The binder covers a patch of its target made up of a short stretch of strand, a glycine-rich loop running into a helix, and the face of a second helix. The target is an N-acetyltransferase domain-containing protein from Pseudomonadota. All structures and outcomes here are computed predictions, and none has been tested by experiment.

Target sequence: MNEPSPTVRDNVELSRYEMDIGSDVAFARYRREGATVTINHVETPAALRGQGVASRLMGGILETIRHNDEKVVAACSFARAYLADHPEHDDLRG

Starting design, an 83-residue minibinder: SDEEDEEELAREIEEALEELLELYRAFDKYGPKASPAERREMKRRLRRRRRYLEREAKQLPGQDEAYNLIDMIKRSPAMKRLQ

Modelled complex:
């Protein structure tokens, strides 16, 4: 196993998943309804653009959702595209 | 007014994102079965839309969707297969 990727954390107070990359934070805002999480915004620090950070964050979010026995709804263009490009997560779709 | 111009540009960017997504999905689905000429045209259309978005997203703050989508598409296995 390579060194672990940055851990995605659930910031419940701000309703967003966060991933630290050095001193920068990438995040995805959500709305939660029962066991369904709707992702409605994904933000990558400008300094980290072009490095696949948003995709790594989304992958970590989906693993967190799977671990928690939850479902996901994609409500922004990036999240929709990510799920379409990763059918291995089709079972998580709410 | 400046507010109206920014709202119109933001709508144009959002529309262009949806079009890029449609092109990408069509390419992912039909590209492996397409002729070399058809694949070349699909690449050309994707490249045009991507360049438009890169240029226009610099005009407005808060265009994370454009940057995230472009980055994902550029790094995708489907796009690497076109190279």
């Amino acid at each position: 196993m390579n060194e672990p990727s940055p851990t995605v954390r659930d910031n419940v107070e701000l309703s967003r998943y966060e991933m630290d990359i050095g001193s920068d934070v990438a995040f995805a805002r959500y709305r939660r309804e029962g066991a369904t999480v709707t992702i409605n915004h994904v933000e990558t620090p400008a300094a980290l653009r072009g490095q696949g950070v948003a995709s790594r964050l989304m992958g970590g979010i989906l693993e967190t959702i799977r671990h928690n026995d939850e479902k996901v709804v994609a409500a922004c263009s990036f999240a929709r595209a990510y799920l379409a490009d990763h059918p291995e997560h089709d079972d998580l779709r709410g | 007014s400046d507010e109206e111009d920014e709202e119109e540009l933001a709508r144009e960017i959002e529309e262009a994102l949806e079009e890029l997504l449609e092109l990408y999905r069509a390419f992912d689905k039909y590209g492996p079965k397409a002729s070399p000429a058809e694949r070349r045209e699909m690449k050309r259309r994707l490249r045009r839309r991507r360049r438009y978005l890169e240029r226009e997203a610099k005009q407005l703050p808060g265009q994370d969707e454009a940057y995230n989508l472009i980055d994902m598409i550029k790094r995708s296995p489907a796009m690497k297969r076109l190279q």

The binder's helix 3 makes most of the contacts, reaching the target's strand (His41 to Glu43), its loop (Arg49 to Gly52) and the helix that begins at Ser77. The binder's helix 1 also lies along that target helix, as far as Asp85. Each trial edits the best design so far, called the parent, and is compared with it.

## Trial 1: Glu65Asn/Tyr67Asp

Glu65Asn/Tyr67Asp, both in helix 3, is predicted to be strongly deleterious. In the parent, Glu65 rests against target Cys76 and hydrogen-bonds to the backbone of Phe78, while Tyr67 lies against target Arg49. The variant cannot be placed reliably on the target, so its contacts are unknown. The shorter side chains may fail to replace those interactions, but the effects of the two edits cannot be separated. The starting design remains the parent.

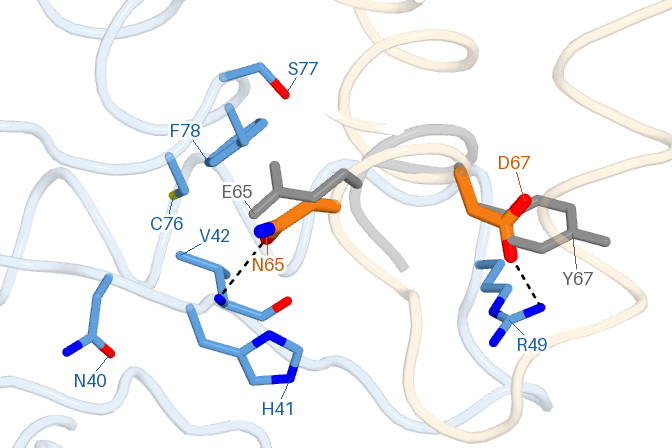
Glu65Asn/Tyr67Asp near target Arg49, Cys76, Ser77 and Phe78, with old side chains in gray, new ones in orange and target residues in blue. Each close-up shows one of several predicted models, with close polar atoms joined by dashes; the description keeps to bonds found in a majority of the models.

## Trial 2: Asp71Gln

With Asp71Gln in helix 3, predicted affinity is far lower. Asp71 sits against target Gly50 and hydrogen-bonds to the backbone of Gly52, whereas the variant has no dependable binding mode. Glycine-rich loops often offer backbone NH groups to anions, so a longer, neutral glutamine is probably a poor substitute for the compact carboxylate. The edit is dropped.

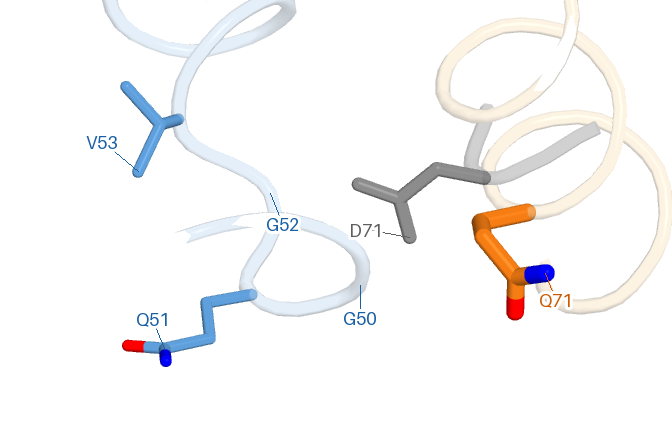
Asp71Gln beside target Gly50, Gln51, Gly52 and Val53.

## Trial 3: Asp71Ile

Asp71Ile is predicted to diminish binding greatly. Again no trustworthy complex emerges. The branched hydrocarbon side chain cannot reproduce the hydrogen bond to target Gly52. Isoleucine and glutamine both remove the charge and add bulk, which suggests that the loop prefers a small anion. Asp71 stays.

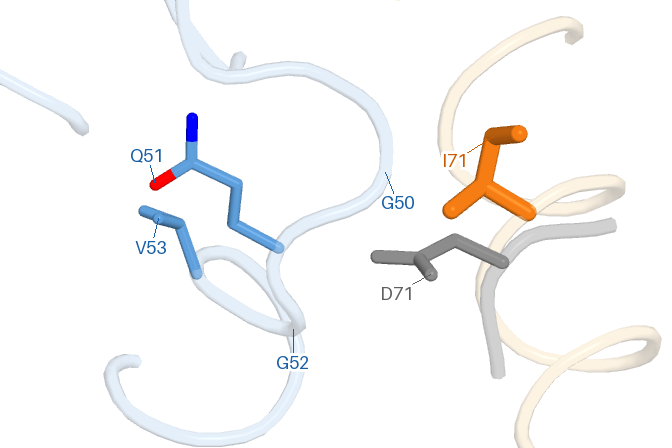
Asp71Ile, with the variant superimposed on the parent's pose, beside target Gly50 to Val53.

## Trial 4: Glu65Asp

Glu65Asp makes the modelled interaction much stronger. Where glutamate touches target Cys76 and bonds to the Phe78 backbone, aspartate lies against Ser77 and bonds to the backbone of both Ser77 and Phe78. The first turn of a helix has free NH groups and a partial positive charge, and the shorter acid appears to cap it better. Binder Asn68 loses its hydrogen bond to target Thr44, evidently an affordable cost. This variant becomes the parent.

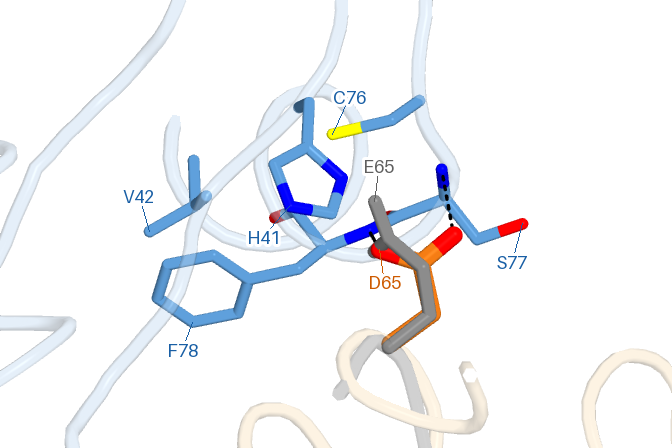
Glu65Asp with target Cys76, Ser77 and Phe78, and His41 and Val42 of the strand.

## Trial 5: Asp28Lys

The helix 1 edit Asp28Lys is predicted to boost binding. Asp28 has no consistent target contact in the parent, while Lys28 forms a salt bridge with target Asp85. Replacing an acid with a long, positive side chain near this carboxylate is the likely source of the gain. Elsewhere, binder Asn68 regains its bond to Thr44 and binder Met72 reaches Asp85, although binder Leu69 draws back from Ser77 and Phe78. Lys28 is carried forward.

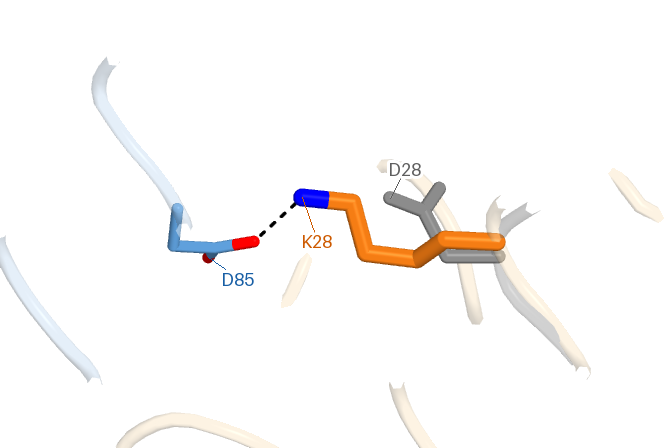
Asp28Lys and target Asp85.

## Trial 6: Asn68Tyr/Arg75His

For Asn68Tyr/Arg75His, both in helix 3, the modelled interaction gets much weaker. Asn68 hydrogen-bonds to target Thr44 and the Val42 backbone while nestling against Ala54 and Phe78. Tyr68 bonds to the backbone of Val42 and Thr44, keeps those neighbours and spreads over the strand. His75 trades arginine's contact with target Gly52 for a backbone hydrogen bond to Gly50, and still touches Gln51.

Binder Asp64 also leaves target His41 and Glu43 to pair with Arg49, and binder Leu69 returns to Phe78. These contacts do not readily explain so large a loss. Tyrosine may be too bulky for the site, but it is not tested alone. Neither edit is kept.

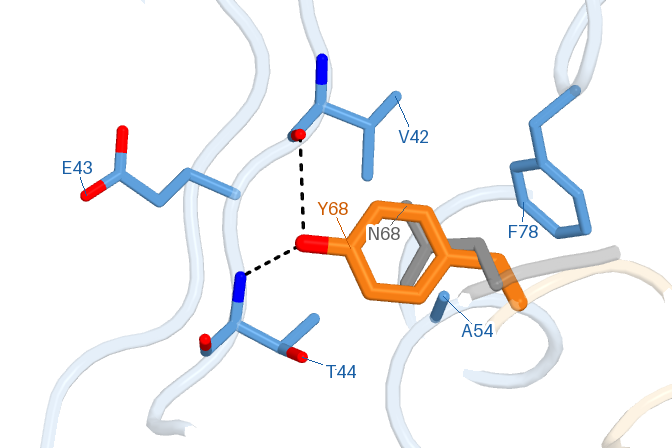
Asn68Tyr among target Val42, Glu43, Thr44, Ala54 and Phe78.

## Trial 7: Leu17Ala/Tyr67Arg

Leu17Ala/Tyr67Arg lowers predicted affinity. In helix 1, Leu17 has no regular partner on the target, and Ala17 only grazes Ser77. In helix 3, Arg67 lies against target Arg49 as tyrosine does, but brings a like charge close to it. Binder Glu18 gains polar contacts with target Ser77 and Arg80, and binder Asp65 gains a bond to Ser77, while binder Asp71 loses one to the Gln51 backbone. Repulsion from Arg49 is a plausible cause, though removing leucine could also loosen the binder's own packing. The parent is unchanged.

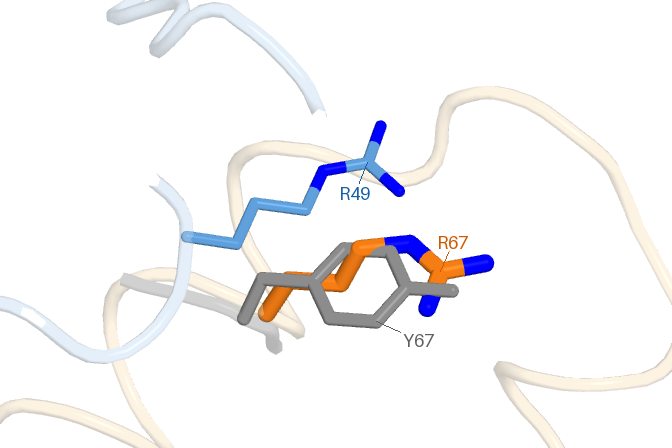
Tyr67Arg next to target Arg49.

## Trial 8: Asp65Gly

Asp65Gly is predicted to be highly deleterious. Asp65 contacts target Cys76 and Ser77 and bonds to the backbone of Ser77 and Phe78, whereas glycine merely brushes the latter pair. New helix 1 contacts, from Glu14 to target Arg80 and from Leu17 to Ser77, do not compensate. Loss of the carboxylate cap is the likely cause, and glycine may also destabilize helix 3. Asp65 is retained.

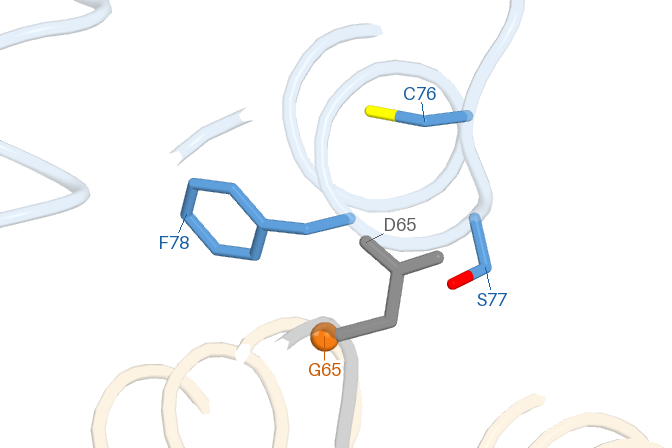
Asp65Gly beside target Cys76, Ser77 and Phe78.

## Trial 9: Asp65Leu

With Asp65Leu, predicted affinity falls steeply. The variant finds no well-defined position on the target. Leucine resembles aspartate in shape, but its side chain cannot accept hydrogen bonds from the backbone of target Ser77 and Phe78. Taken with glutamate and glycine, this suggests that the site needs both the right reach and a polar tip. The edit is discarded.

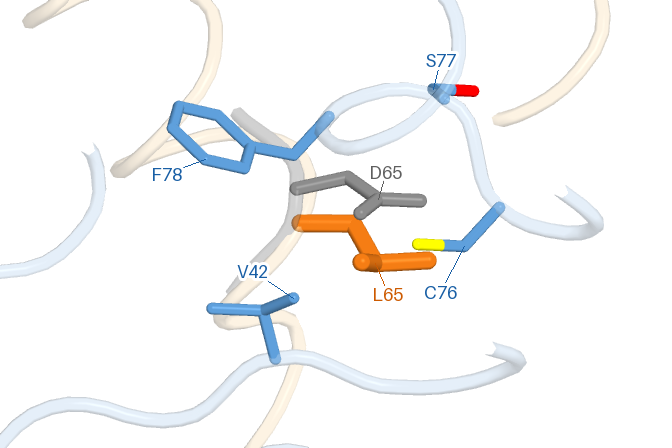
Asp65Leu with target Val42, Cys76, Ser77 and Phe78.

## Trial 10: Arg50Met/Leu69Ile

The pair Arg50Met/Leu69Ile is predicted to be beneficial. Binder position 50, in helix 2, makes no lasting target contact as either residue. In helix 3, Leu69 only skims target Phe78 and Ala81, while Ile69 settles against both and against Ser77. Isoleucine branches closer to the backbone and may fit this largely nonpolar surface better, although a contribution from Met50 cannot be excluded. Both edits enter the parent.

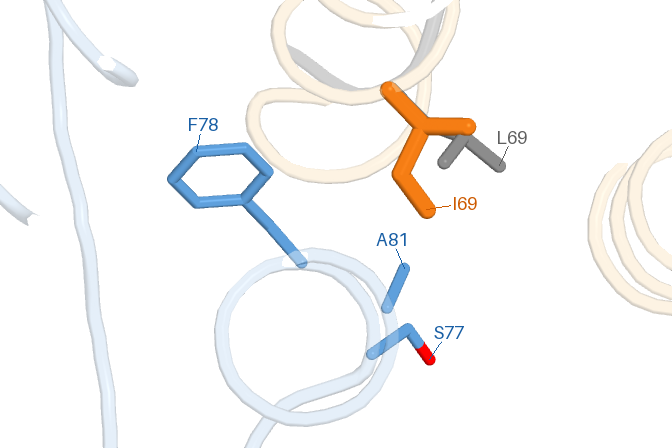
Leu69Ile facing target Ser77, Phe78 and Ala81.

## Trial 11: Arg75Asn

Arg75Asn is predicted to be neutral. Arginine lies across target Gln51 and Gly52. Asparagine instead hydrogen-bonds to the Gly50 backbone, as binder Asp71 now does too. One modest set of loop contacts seems to substitute for another, and the parent keeps Arg75.

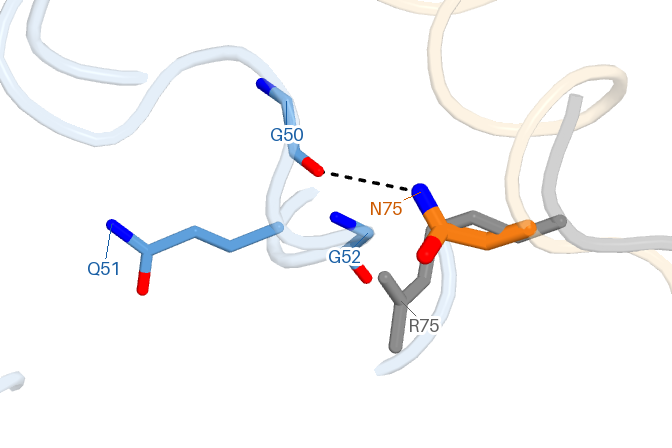
Arg75Asn beside target Gly50, Gln51 and Gly52.

## Trial 12: Asp2Ser/Pro61Glu

Asp2Ser/Pro61Glu leaves predicted affinity about the same. Binder position 2 is at the start of helix 1, and position 61 is in the loop before helix 3. Neither engages the target consistently before or after the edits, which probably explains the tolerance. The edits are not carried forward.

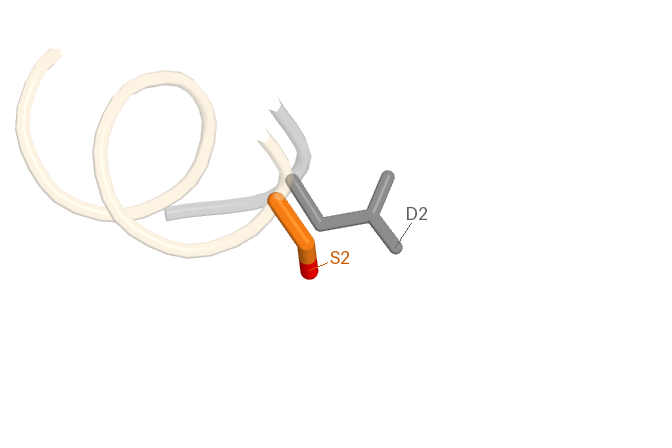
Asp2Ser, with no target residue near enough to be drawn.

## Trial 13: Asp64Arg/Met72Arg

Asp64Arg/Met72Arg, both in helix 3, is predicted to diminish binding severely. In the parent, Asp64 touches target His41 and the like-charged Glu43, and Met72 fits among target Phe78, Ala81, Tyr82 and Asp85. No reliable complex is obtained for the variant. Burying arginine's charge in methionine's mostly hydrophobic site would be costly, but this trial alone cannot assign the loss to either edit. The parent stands.

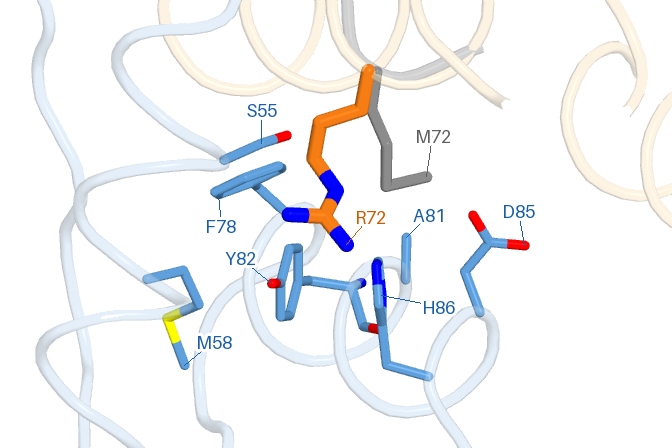
Met72Arg, with the variant superimposed on the parent's pose, among target residues including Phe78, Ala81, Tyr82 and Asp85.

## Trial 14: Asp64Arg

With Asp64Arg alone, the modelled interaction gets weaker. Arg64 turns the like-charge approach to target Glu43 into a salt bridge, yet no longer touches His41. That lost contact, or the cost of ordering a long side chain, may outweigh the better charge pairing. The drop is smaller than in trial 13, implying that Met72Arg adds to the damage there. Asp64 stays.

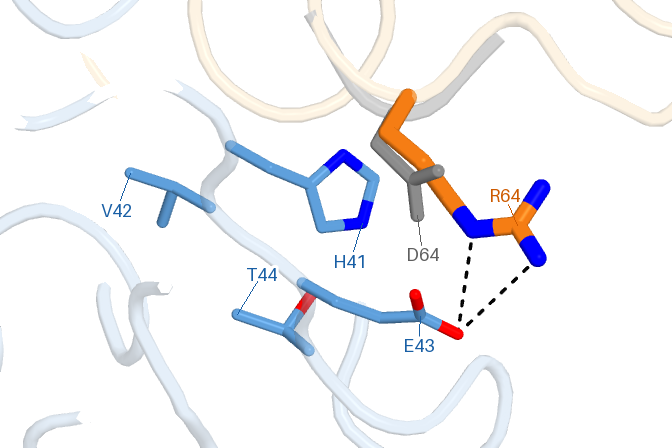
Asp64Arg alongside target His41, Val42, Glu43 and Thr44.

## Trial 15: Glu14Ile/Met72Glu

Glu14Ile/Met72Glu gives much lower predicted affinity. In helix 1, Ile14 gives up glutamate's hydrogen bond to target Ser77. Glu72 abandons methionine's packing against target Phe78, Ala81 and Tyr82, bonds to Ser55 instead, and puts its negative charge near Asp85. Binder Leu21 also loses contact with Ala81. Neither edit is isolated, but together with trial 13 the result suggests that a charge of either sign is unsuitable at position 72. Both edits are dropped.

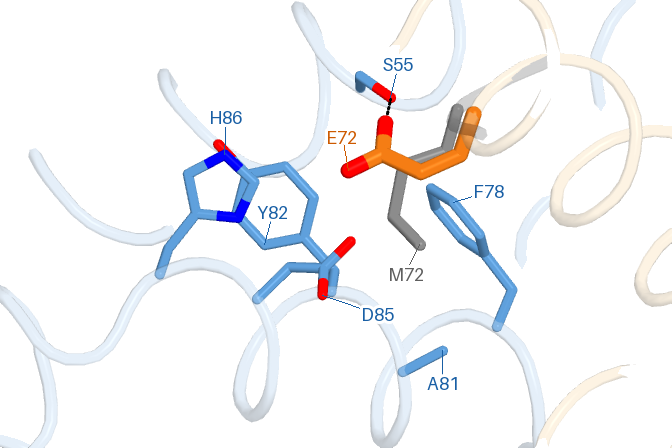
Met72Glu with target Ser55, Phe78, Ala81, Tyr82 and Asp85.

## Trial 16: Arg75Glu

Under Arg75Glu, the modelled interaction is essentially unchanged. Glutamate keeps the contact with target Gln51 but not Gly52, and binder Asp71 gains a hydrogen bond to the Gly50 backbone. Since positive, neutral and negative side chains fare alike here, charge at position 75 appears to matter little. The parent is retained.

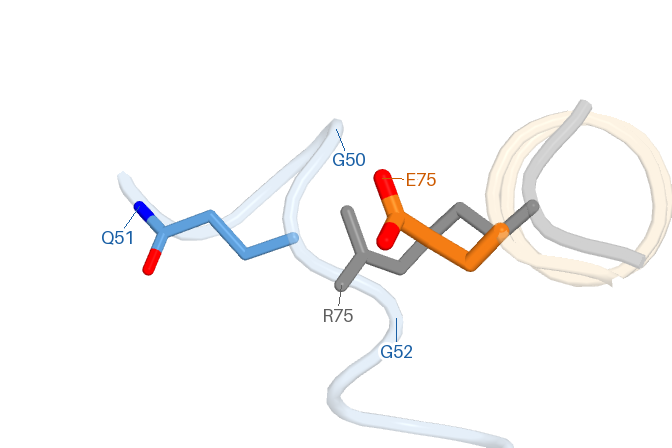
Arg75Glu beside target Gly50, Gln51 and Gly52.

## The best design

The best design in the series carries Asp28Lys/Arg50Met/Glu65Asp/Leu69Ile. Its predicted affinity is far higher than that of the starting design, and its interface is modelled with confidence.

Final sequence: SDEEDEEELAREIEEALEELLELYRAFKKYGPKASPAERREMKRRLRRRMRYLEREAKQLPGQDDAYNIIDMIKRSPAMKRLQ

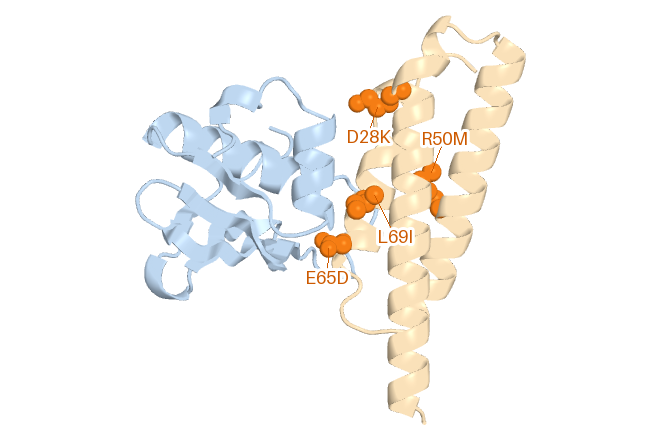
The whole final complex, with the target in pale blue, the binder in pale orange and the side chains that differ from the start as orange spheres.

## What this target wants from a binder

The predictions favor short acids on helix 3 that meet exposed target backbone: Asp65 at the helix start formed by Ser77 and Phe78, and Asp71 at the loop from Gly50 to Gly52. They also favor nonpolar side chains, such as Ile69 and Met72, against target Phe78 and Ala81, and a compact hydrogen-bonding residue, Asn68, by Val42 and Thr44, although the evidence for these three positions comes from paired edits. On helix 1, a positive Lys28 complements target Asp85, which binder Tyr24 also hydrogen-bonds.

The predictions argue against longer or nonpolar side chains at binder positions 65 and 71, and against glycine at 65. Arginine at 64 is disfavored despite its salt bridge. With less certainty, so are a charge at 72, a bulky ring at 68 and a charged replacement for Tyr67 beside target Arg49. Binder positions 2, 61 and 75 appear to leave the most room for variation.